# Substitutions in a minibinder against UPF0102 protein KDI90_10355

The target was UPF0102 protein KDI90_10355 from an Alphaproteobacteria bacterium, and the sequence used may represent one domain of it. The site was a largely hydrophobic helical face, bordered by loops and by a strand bearing basic side chains.

Target sequence: MRAAGEAVLSTGAGHKKKTYEKGVWAECLAGFYLNMRGYKIVARRYKTQHGEIDLIAERGEVLAIVEVKARGSIERALESVDIRTQRRIANAALMFLAERPEYADRAIRFDVIAVESPVKIVHLDNAWDAGP

Starting binder, 87 residues: FLEQLEEYEAAIEALGGSKEMNDILESFEDNMRELAKFLRRAAEEEEELDPEERREQREFLRQLRRGFLKLAEQIYERLRERRRRRQ

The two are predicted to dock like this:
Amino acid sequence: MRAAGEAVLSTGAGHKKKTYEKGVWAECLAGFYLNMRGYKIVARRYKTQHGEIDLIAERGEVLAIVEVKARGSIERALESVDIRTQRRIANAALMFLAERPEYADRAIRFDVIAVESPVKIVHLDNAWDAGP
Amino acid sequence: FLEQLEEYEAAIEALGGSKEMNDILESFEDNMRELAKFLRRAAEEEEELDPEERREQREFLRQLRRGFLKLAEQIYERLRERRRRRQ
């Protein structure tokens, strides 16, 4: 009799390739959250050779460069944005301003949005300083 | 679910247009398009999930619906309050 069911099933389910794990939902939530706070989203997933910015949003004289993290807490989200990541984001922001000079007179602010769950969003404005 | 978000979009449009309201409405529409793409892909992938994974995805999508609808309501109320102050 053949062995039952060491079934290919258990070996075939290795990695999750589910779309909901790719972070798009968190960026969409963050976008709605920023709209709720009065921001206009001016760019999403702005890519450069030096780095990528998740969201760029404006409100009044502020241009917010936003990193979105799906983490259990704002503290864990902040830990994931280390100095190398901060530098890459800052360089990408400089390239954005070079490409879109109409924003050059805005106050640039670097923010983190932690999506702790689909129903809990924490926004830390001015989360780090790009340095003089 | 998308239909309920579209109802909020229409309510925001009915408030009339300041520059802020139009900018936010445009961003709202863009966000809805991205969300719709995400939902379509999730639905296409559902049959590849095992029963445990499928249950987890459905619960996650219920939480997403709740989160997006709450934010949409808050956007509408913010814009309605701003319009009232301007007359």

Target Trp25, Cys28, Leu29 and Phe32 formed the middle of the site, with Tyr20 and Pro118 toward one edge and Lys40, Ile41 and Arg44 along the strand. The starting binder met this surface with its second and third helices. All structures and outcomes were computed rather than measured, with effects on binding inferred from models of the complex. Each variant was compared with the parent sequence, meaning the best design up to that point.

(1) With p.Arg78Tyr, the modelled interface improved. Binder Arg78, in helix 3, had rested against target Arg37 and lain close to the positive charge of target Arg59. The tyrosine lay over target Gly38 instead, while binder Glu34 gained contact with target Arg44 and binder Gln74 with target Met36. Removing a positive charge from basic surroundings probably relieved repulsion. The substitution was carried forward.

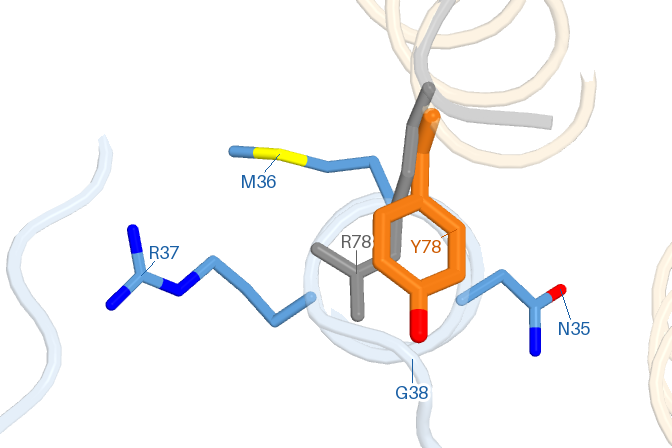
Close-up of p.Arg78Tyr, with the old side chain in gray, the new one in orange and target Asn35, Met36, Arg37 and Gly38 in blue. These views use one predicted model apiece and draw its polar contacts as dashes; a bond that most other predictions lack is treated as absent in the text.

(2) The substitution p.Arg83Lys left predicted binding about the same. Neither arginine nor lysine made a steady target contact from this position late in helix 3, and the charge was conserved. The parent sequence was kept.

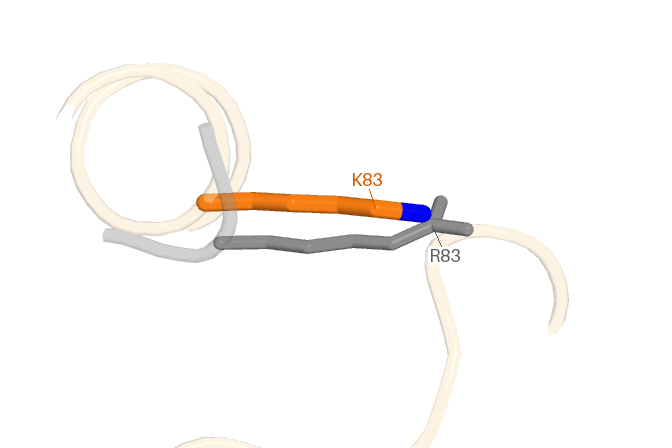
The site of p.Arg83Lys, with no target residue near enough to be drawn.

(3) The pair p.Glu34Trp + p.Gly67Tyr was predicted to weaken binding greatly. In the parent sequence, Glu34 of helix 2 leaned on target Arg44, and Gly67 of helix 3 just grazed target Leu29, Pro118 and Val119. The variant could not be placed reliably on the target, so its contacts could not be read. One or both rings may have been too large for the available space, but their effects were not separated. Both were discarded.

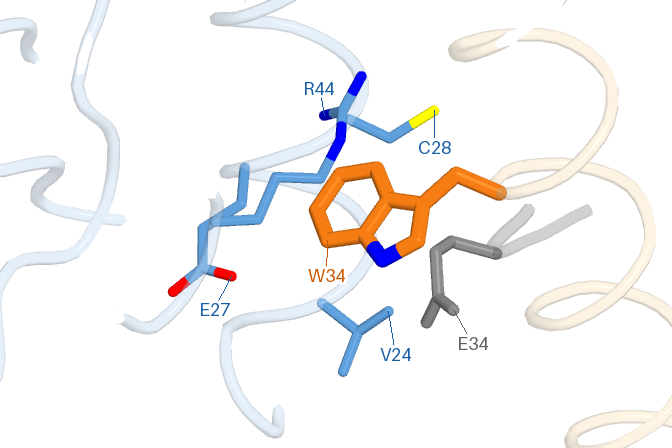
The p.Glu34Trp substitution beside target Val24, Glu27, Cys28 and Arg44.

(4) The pair p.Leu64Phe + p.Phe68Ile was expected to enhance affinity. Both positions lay in binder helix 3, about a turn apart. Leu64 had touched target Trp25, Leu29 and Pro118, whereas Phe64 covered Trp25, Cys28 and Leu29. Ile68 kept the contacts with target Leu29 and Phe32 but gave up Cys28.

In helix 2, binder Ile24 and Phe28 gained backbone hydrogen bonds to target Asn35, and binder Asp30 formed a salt bridge with target Arg44. Packing was lost between binder Ile24 and target Asn35, and between binder Leu71 and target Leu29. Moving the ring toward target Trp25 may have seated both helices better, although neither substitution could be credited alone. Both entered the parent sequence.

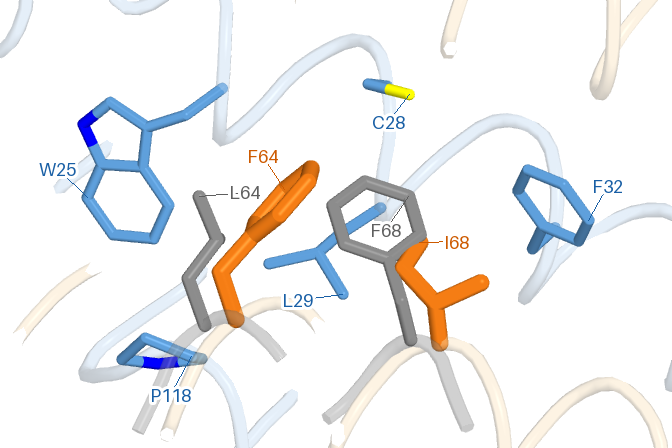
The p.Leu64Phe + p.Phe68Ile pair with target Trp25, Cys28, Leu29, Phe32 and Pro118.

(5) After p.Glu34Asp, expected affinity was essentially unchanged. Binder Glu34 had lain against target Arg44, and the shorter aspartate kept that contact while forming salt bridges with target Arg44 and Arg45. These brought no evident benefit, perhaps because pairing surface charges also costs them their interactions with water. Glu34 was retained.

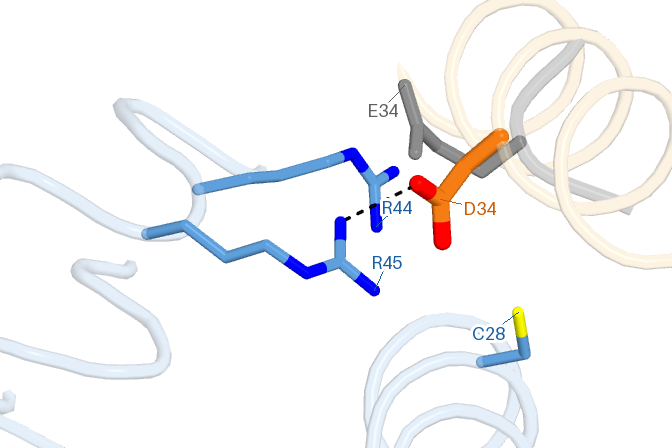
Target Cys28, Arg44 and Arg45 around p.Glu34Asp.

(6) With p.Phe60Val, the modelled interface deteriorated sharply. Phe60, in binder helix 3, had spanned target Trp25 and Pro118, while valine touched Tyr20 and Trp25 and no longer reached the proline. Binder Arg41, Ala42 and Leu49 picked up contacts with target Lys17, Thr19 and Tyr20, respectively. At the other end, binder Asp23 lost its packing and salt bridge with target Lys40, and binder Ile24 left target Gly38. This pattern suggested that the binder shifted without the large ring. The variant was dropped.

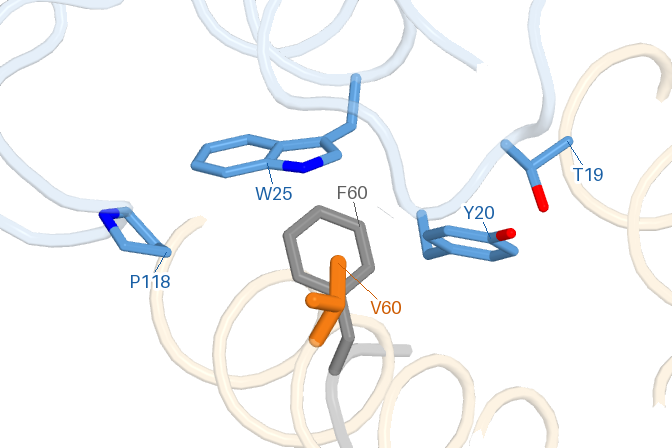
View of p.Phe60Val with target Thr19, Tyr20, Trp25 and Pro118.

(7) The substitution p.Asp30His was expected to reduce affinity. Asp30, in binder helix 2, had formed a salt bridge with target Arg44. Histidine still touched that arginine and hydrogen-bonded to it, but binder Ser27 stopped packing against target Ile41. A small carboxylate probably suited this spot better than a bulkier, mostly neutral ring. Asp30 stayed.

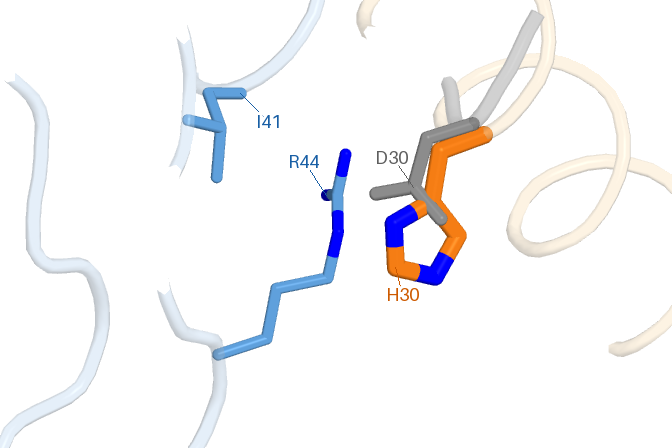
The p.Asp30His substitution next to target Ile41 and Arg44.

(8) Together, p.Glu48Asp + p.Leu49Val made no appreciable difference to predicted binding. These binder positions, at the end of helix 2 and in the following loop, had no persistent target contact before or after. Packing between binder Ser27 and target Ile41 disappeared here too, so that loss alone was unlikely to explain variant 7. Neither substitution was kept.

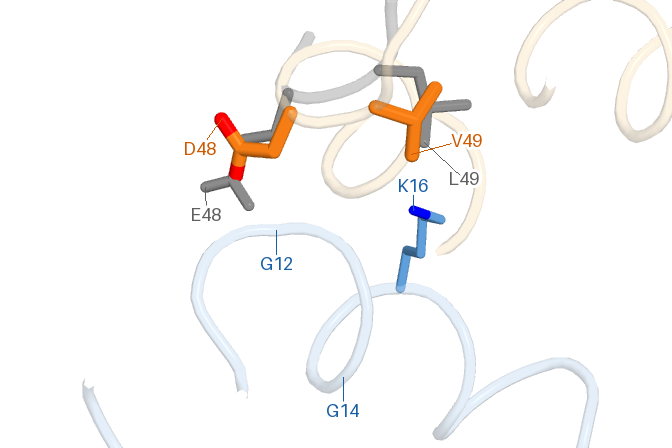
The p.Glu48Asp + p.Leu49Val pair with target Gly12, Gly14 and Lys16.

(9) The substitution p.Leu35Val was predicted to strengthen binding. From binder helix 2, both leucine and valine contacted target Cys28 and Phe32, and the differences appeared elsewhere. Binder Leu5, in helix 1, reached target Phe32, binder Phe38 met target Tyr20, and binder Leu71 regained target Leu29, while binder Gln74 lost target Met36. The shorter side chain may have let its neighbours settle closer to the target helix. This variant became the parent sequence.

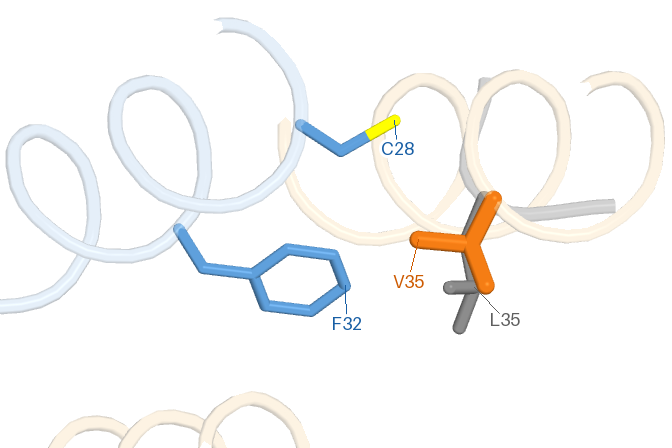
Close-up of p.Leu35Val with target Cys28 and Phe32.

(10) Combining p.Phe28Trp + p.Phe38Leu, both in helix 2, was expected to reduce affinity substantially. Binder Trp28 preserved the contact with target Phe32 and the backbone hydrogen bond to target Asn35. Binder Leu38 held target Val24 and Trp25 but not Tyr20. The contacts that binder Leu5 and Leu71 had just gained were lost, and new ones, including a salt bridge from binder Glu26 to target Lys40, did not compensate. Extra bulk at position 28, the missing ring at 38, or both could have been responsible. The pair was set aside.

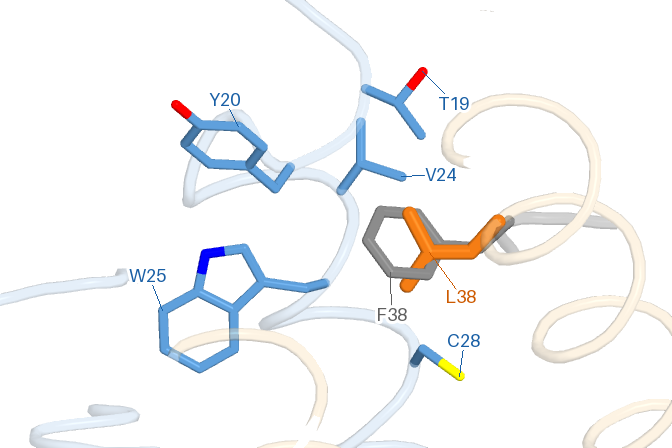
The p.Phe38Leu substitution among target Thr19, Tyr20, Val24, Trp25 and Cys28.

(11) With p.Arg40Glu, predicted binding stayed about level. Neither side chain engaged the target steadily from this position in binder helix 2, which probably explained why even a charge reversal mattered so little. The parent sequence stood.

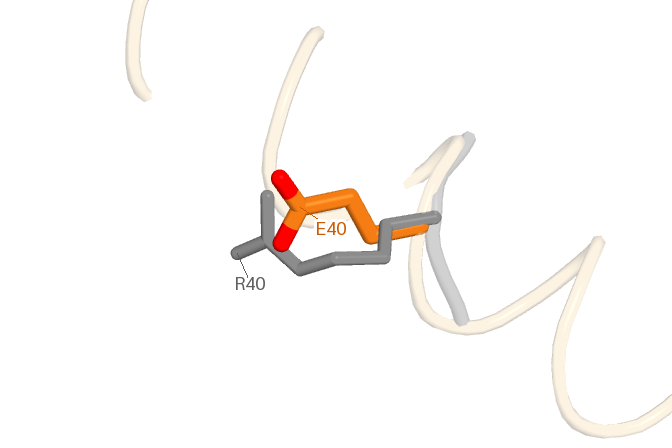
The site of p.Arg40Glu, where no target residue lay close enough to appear.

(12) Following p.Ile68Leu, the modelled interface deteriorated. Leucine touched target Leu29 and Phe32 just as isoleucine had, and binder Ile24 even gained packing against target Asn35. The contacts did not explain the result, although the branching of isoleucine may have fitted this surface more closely. Ile68 was retained.

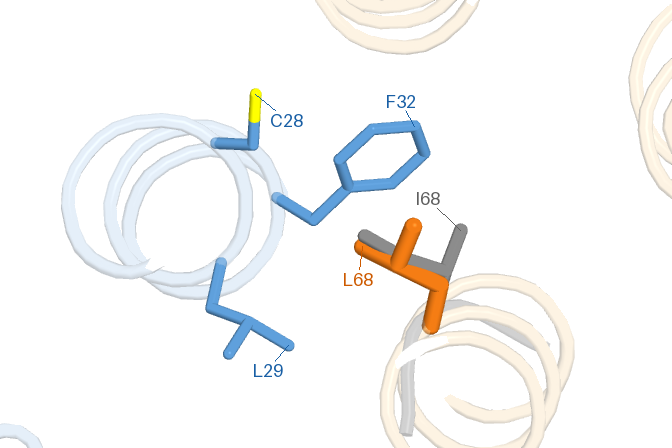
Target Cys28, Leu29 and Phe32 around p.Ile68Leu.

(13) The substitution p.Phe64Arg was predicted to weaken binding severely. Binder Phe64 had covered target Trp25, Cys28 and Leu29, and with arginine no dependable binding arrangement emerged. The likely cause was a charged group placed at the hydrophobic centre of the site, where burial would be costly. The variant was discarded.

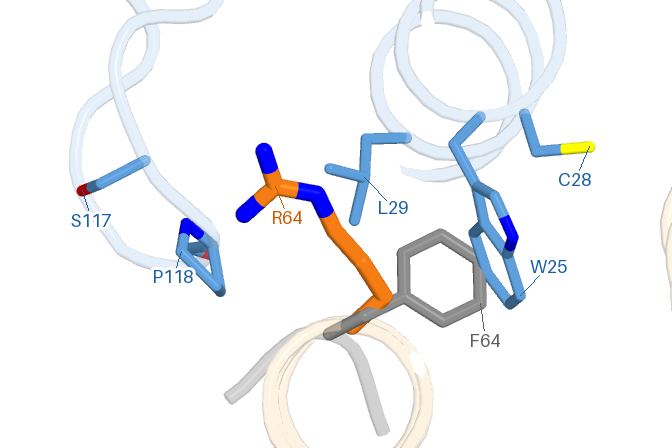
View of p.Phe64Arg with target Trp25, Cys28, Leu29, Ser117 and Pro118.

(14) For p.Phe38Tyr, expected affinity remained about the same. The binder tyrosine kept an aromatic ring against target Val24 and Trp25 but lacked the contact that phenylalanine had made with target Tyr20. That contact therefore seemed dispensable, and the hydroxyl appeared to be tolerated. Phe38 remained in the parent sequence.

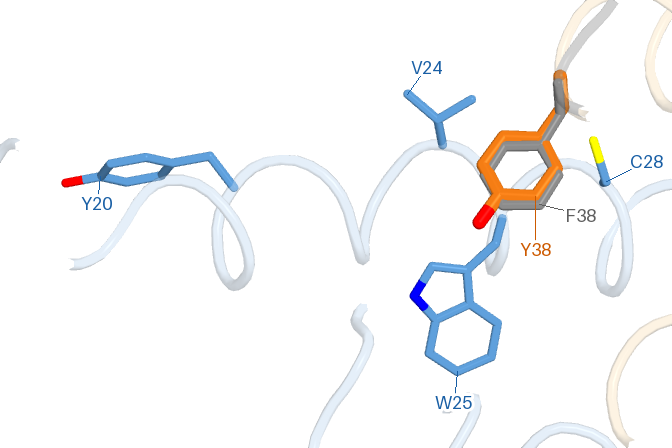
The p.Phe38Tyr substitution beside target Tyr20, Val24, Trp25 and Cys28.

(15) At the same position, p.Phe38Lys was predicted to weaken binding. Lysine lay along target Val24, Trp25 and Cys28 and missed Tyr20. Binder Leu39 and Leu61 gained contact with target Trp25, while binder Leu71 lost target Leu29. Since tyrosine had also missed target Tyr20 without penalty, the likelier cause was the exchange of a flat ring for a flexible, charged chain on a nonpolar patch. Lysine was not adopted.

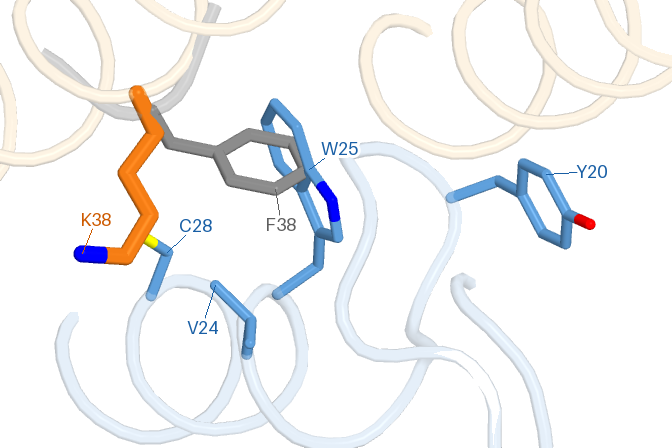
The p.Phe38Lys substitution beside target Tyr20, Val24, Trp25 and Cys28.

(16) With p.Ile24Tyr + p.Asp30Glu, the modelled interface deteriorated. In binder helix 2, Tyr24 stayed against target Gly38 but lost the backbone hydrogen bond that Ile24 had made to target Asn35. Binder Asp30 only brushed target Arg44 in this parent sequence, whereas Glu30 formed a salt bridge with it. The lost hydrogen bond may have outweighed that gain, but neither substitution was tested alone. Both were dropped.

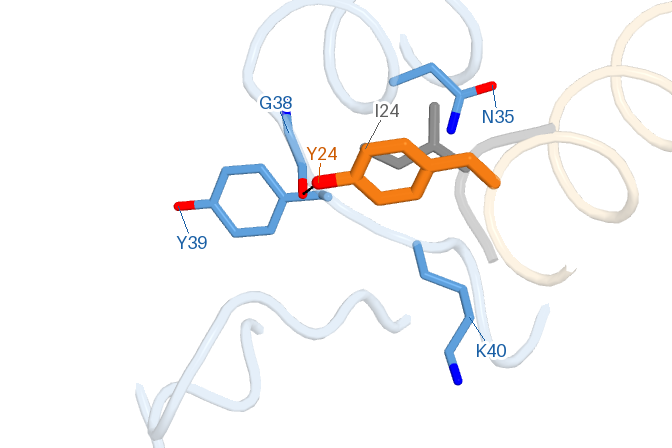
Close-up of p.Ile24Tyr with target Asn35, Gly38, Tyr39 and Lys40.

(17) The substitution p.Gly67Ala had little effect on expected affinity. Binder Gly67 had only skimmed target Leu29, Pro118 and Val119. The added methyl group settled against Pro118, while binder Leu71 lost contact with target Leu29. There appeared to be room for a small side chain, with no net advantage, and glycine was kept.

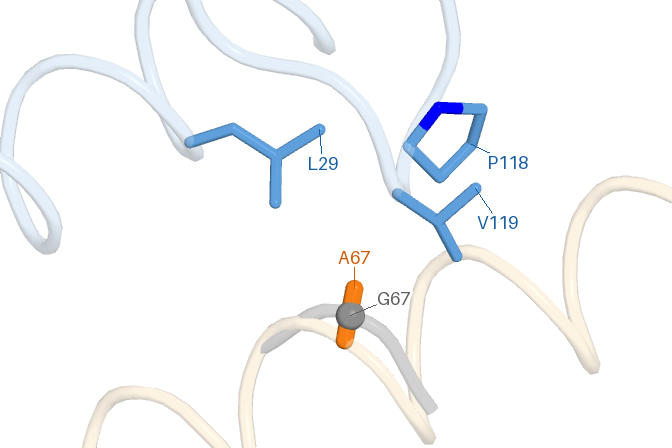
Target Leu29, Pro118 and Val119 around p.Gly67Ala.

(18) The pair p.Ile24Leu + p.Phe28Tyr left predicted binding much as it was. Both binder positions kept their backbone hydrogen bonds to target Asn35. Leu24 touched target Tyr39 as well as Gly38, and Tyr28 remained against target Phe32, although binder Leu5 lost its contact with that ring. Preserving the aliphatic and aromatic character of the respective positions seemed sufficient. The parent sequence was not replaced.

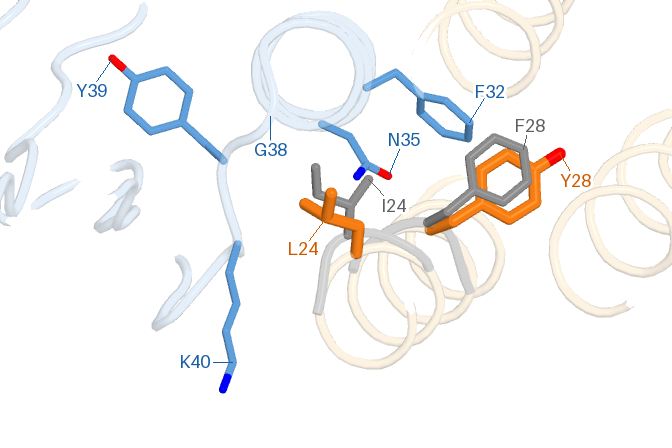
The p.Ile24Leu + p.Phe28Tyr pair with target Phe32, Asn35, Gly38, Tyr39 and Lys40.

(19) The substitution p.Phe28Lys was expected to reduce affinity greatly. Binder Phe28 had rested on target Phe32 and made a backbone hydrogen bond to target Asn35. Lysine did neither, retaining only a glancing contact with Asn35, and binder Leu5 also left target Phe32. Because variant 18 had tolerated that last change, the losses at position 28 itself were the more probable cause. The variant was discarded.

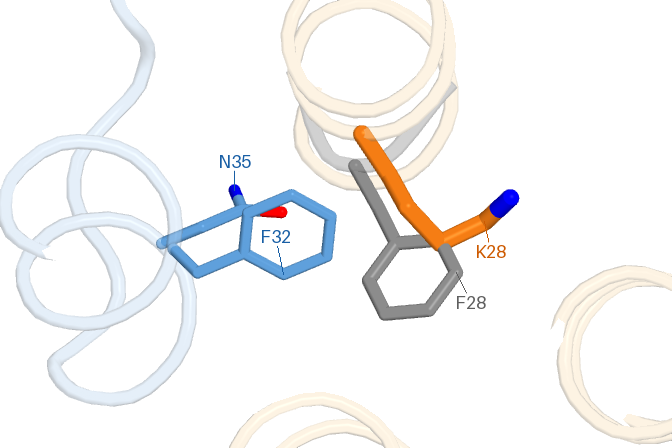
View of p.Phe28Lys with target Phe32 and Asn35.

The best design overall was variant 9, which carried p.Leu35Val + p.Leu64Phe + p.Phe68Ile + p.Arg78Tyr relative to the start. It was predicted to bind far better than the starting binder, and its interface was modelled with confidence.

Final sequence: FLEQLEEYEAAIEALGGSKEMNDILESFEDNMREVAKFLRRAAEEEEELDPEERREQREFLRQFRRGILKLAEQIYEYLRERRRRRQ

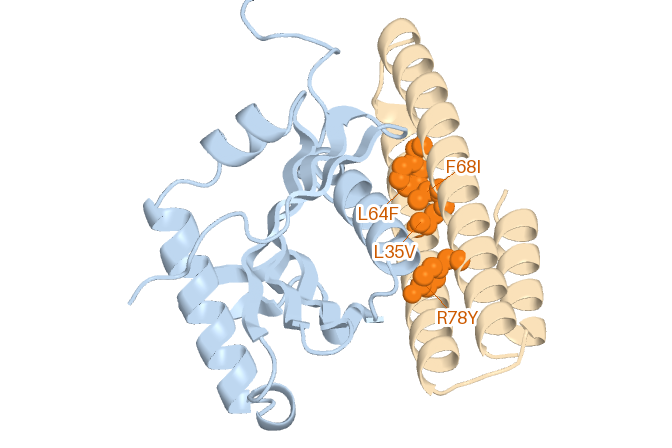
The whole final complex, with the target in pale blue, the binder in pale orange and the side chains that differ from the start as orange spheres.

The predictions favored a binder that covered the target's hydrophobic helix with aromatic rings. Binder Phe38, Phe60 and Phe64 gathered around target Trp25, with Phe60 also reaching target Pro118, and binder Phe28 met target Phe32. Tyrosine was tolerated at binder position 38 and, alongside Leu24, at 28. Between the rings, compact branched side chains were preferred: valine over leucine at 35, and isoleucine over leucine at 68. Binder Leu5, Leu71 and Ile75 completed the cover of target Phe32, although they were never varied.

At the rim, the favored design placed a neutral tyrosine at binder position 78 near basic target residues, and kept backbone hydrogen bonds from positions 24 and 28 to target Asn35. Aspartate was preferred to histidine at binder position 30, opposite target Arg44. Binder Asp23, Ser27 and Asn31, also never varied, supplied polar contacts to target Lys40, Ile41 and Arg44, respectively.

The predictions disfavored positive charges in place of the rings at binder positions 28, 38 and 64, and shrinking position 60 to valine. They also disfavored the binder combinations Trp34 with Tyr67, Trp28 with Leu38, and Tyr24 with Glu30. Extra salt bridges from position 34 and substitutions away from the interface offered no predicted gain, which suggested that this target chiefly rewarded a close nonpolar fit along its helix from Trp25 to Phe32.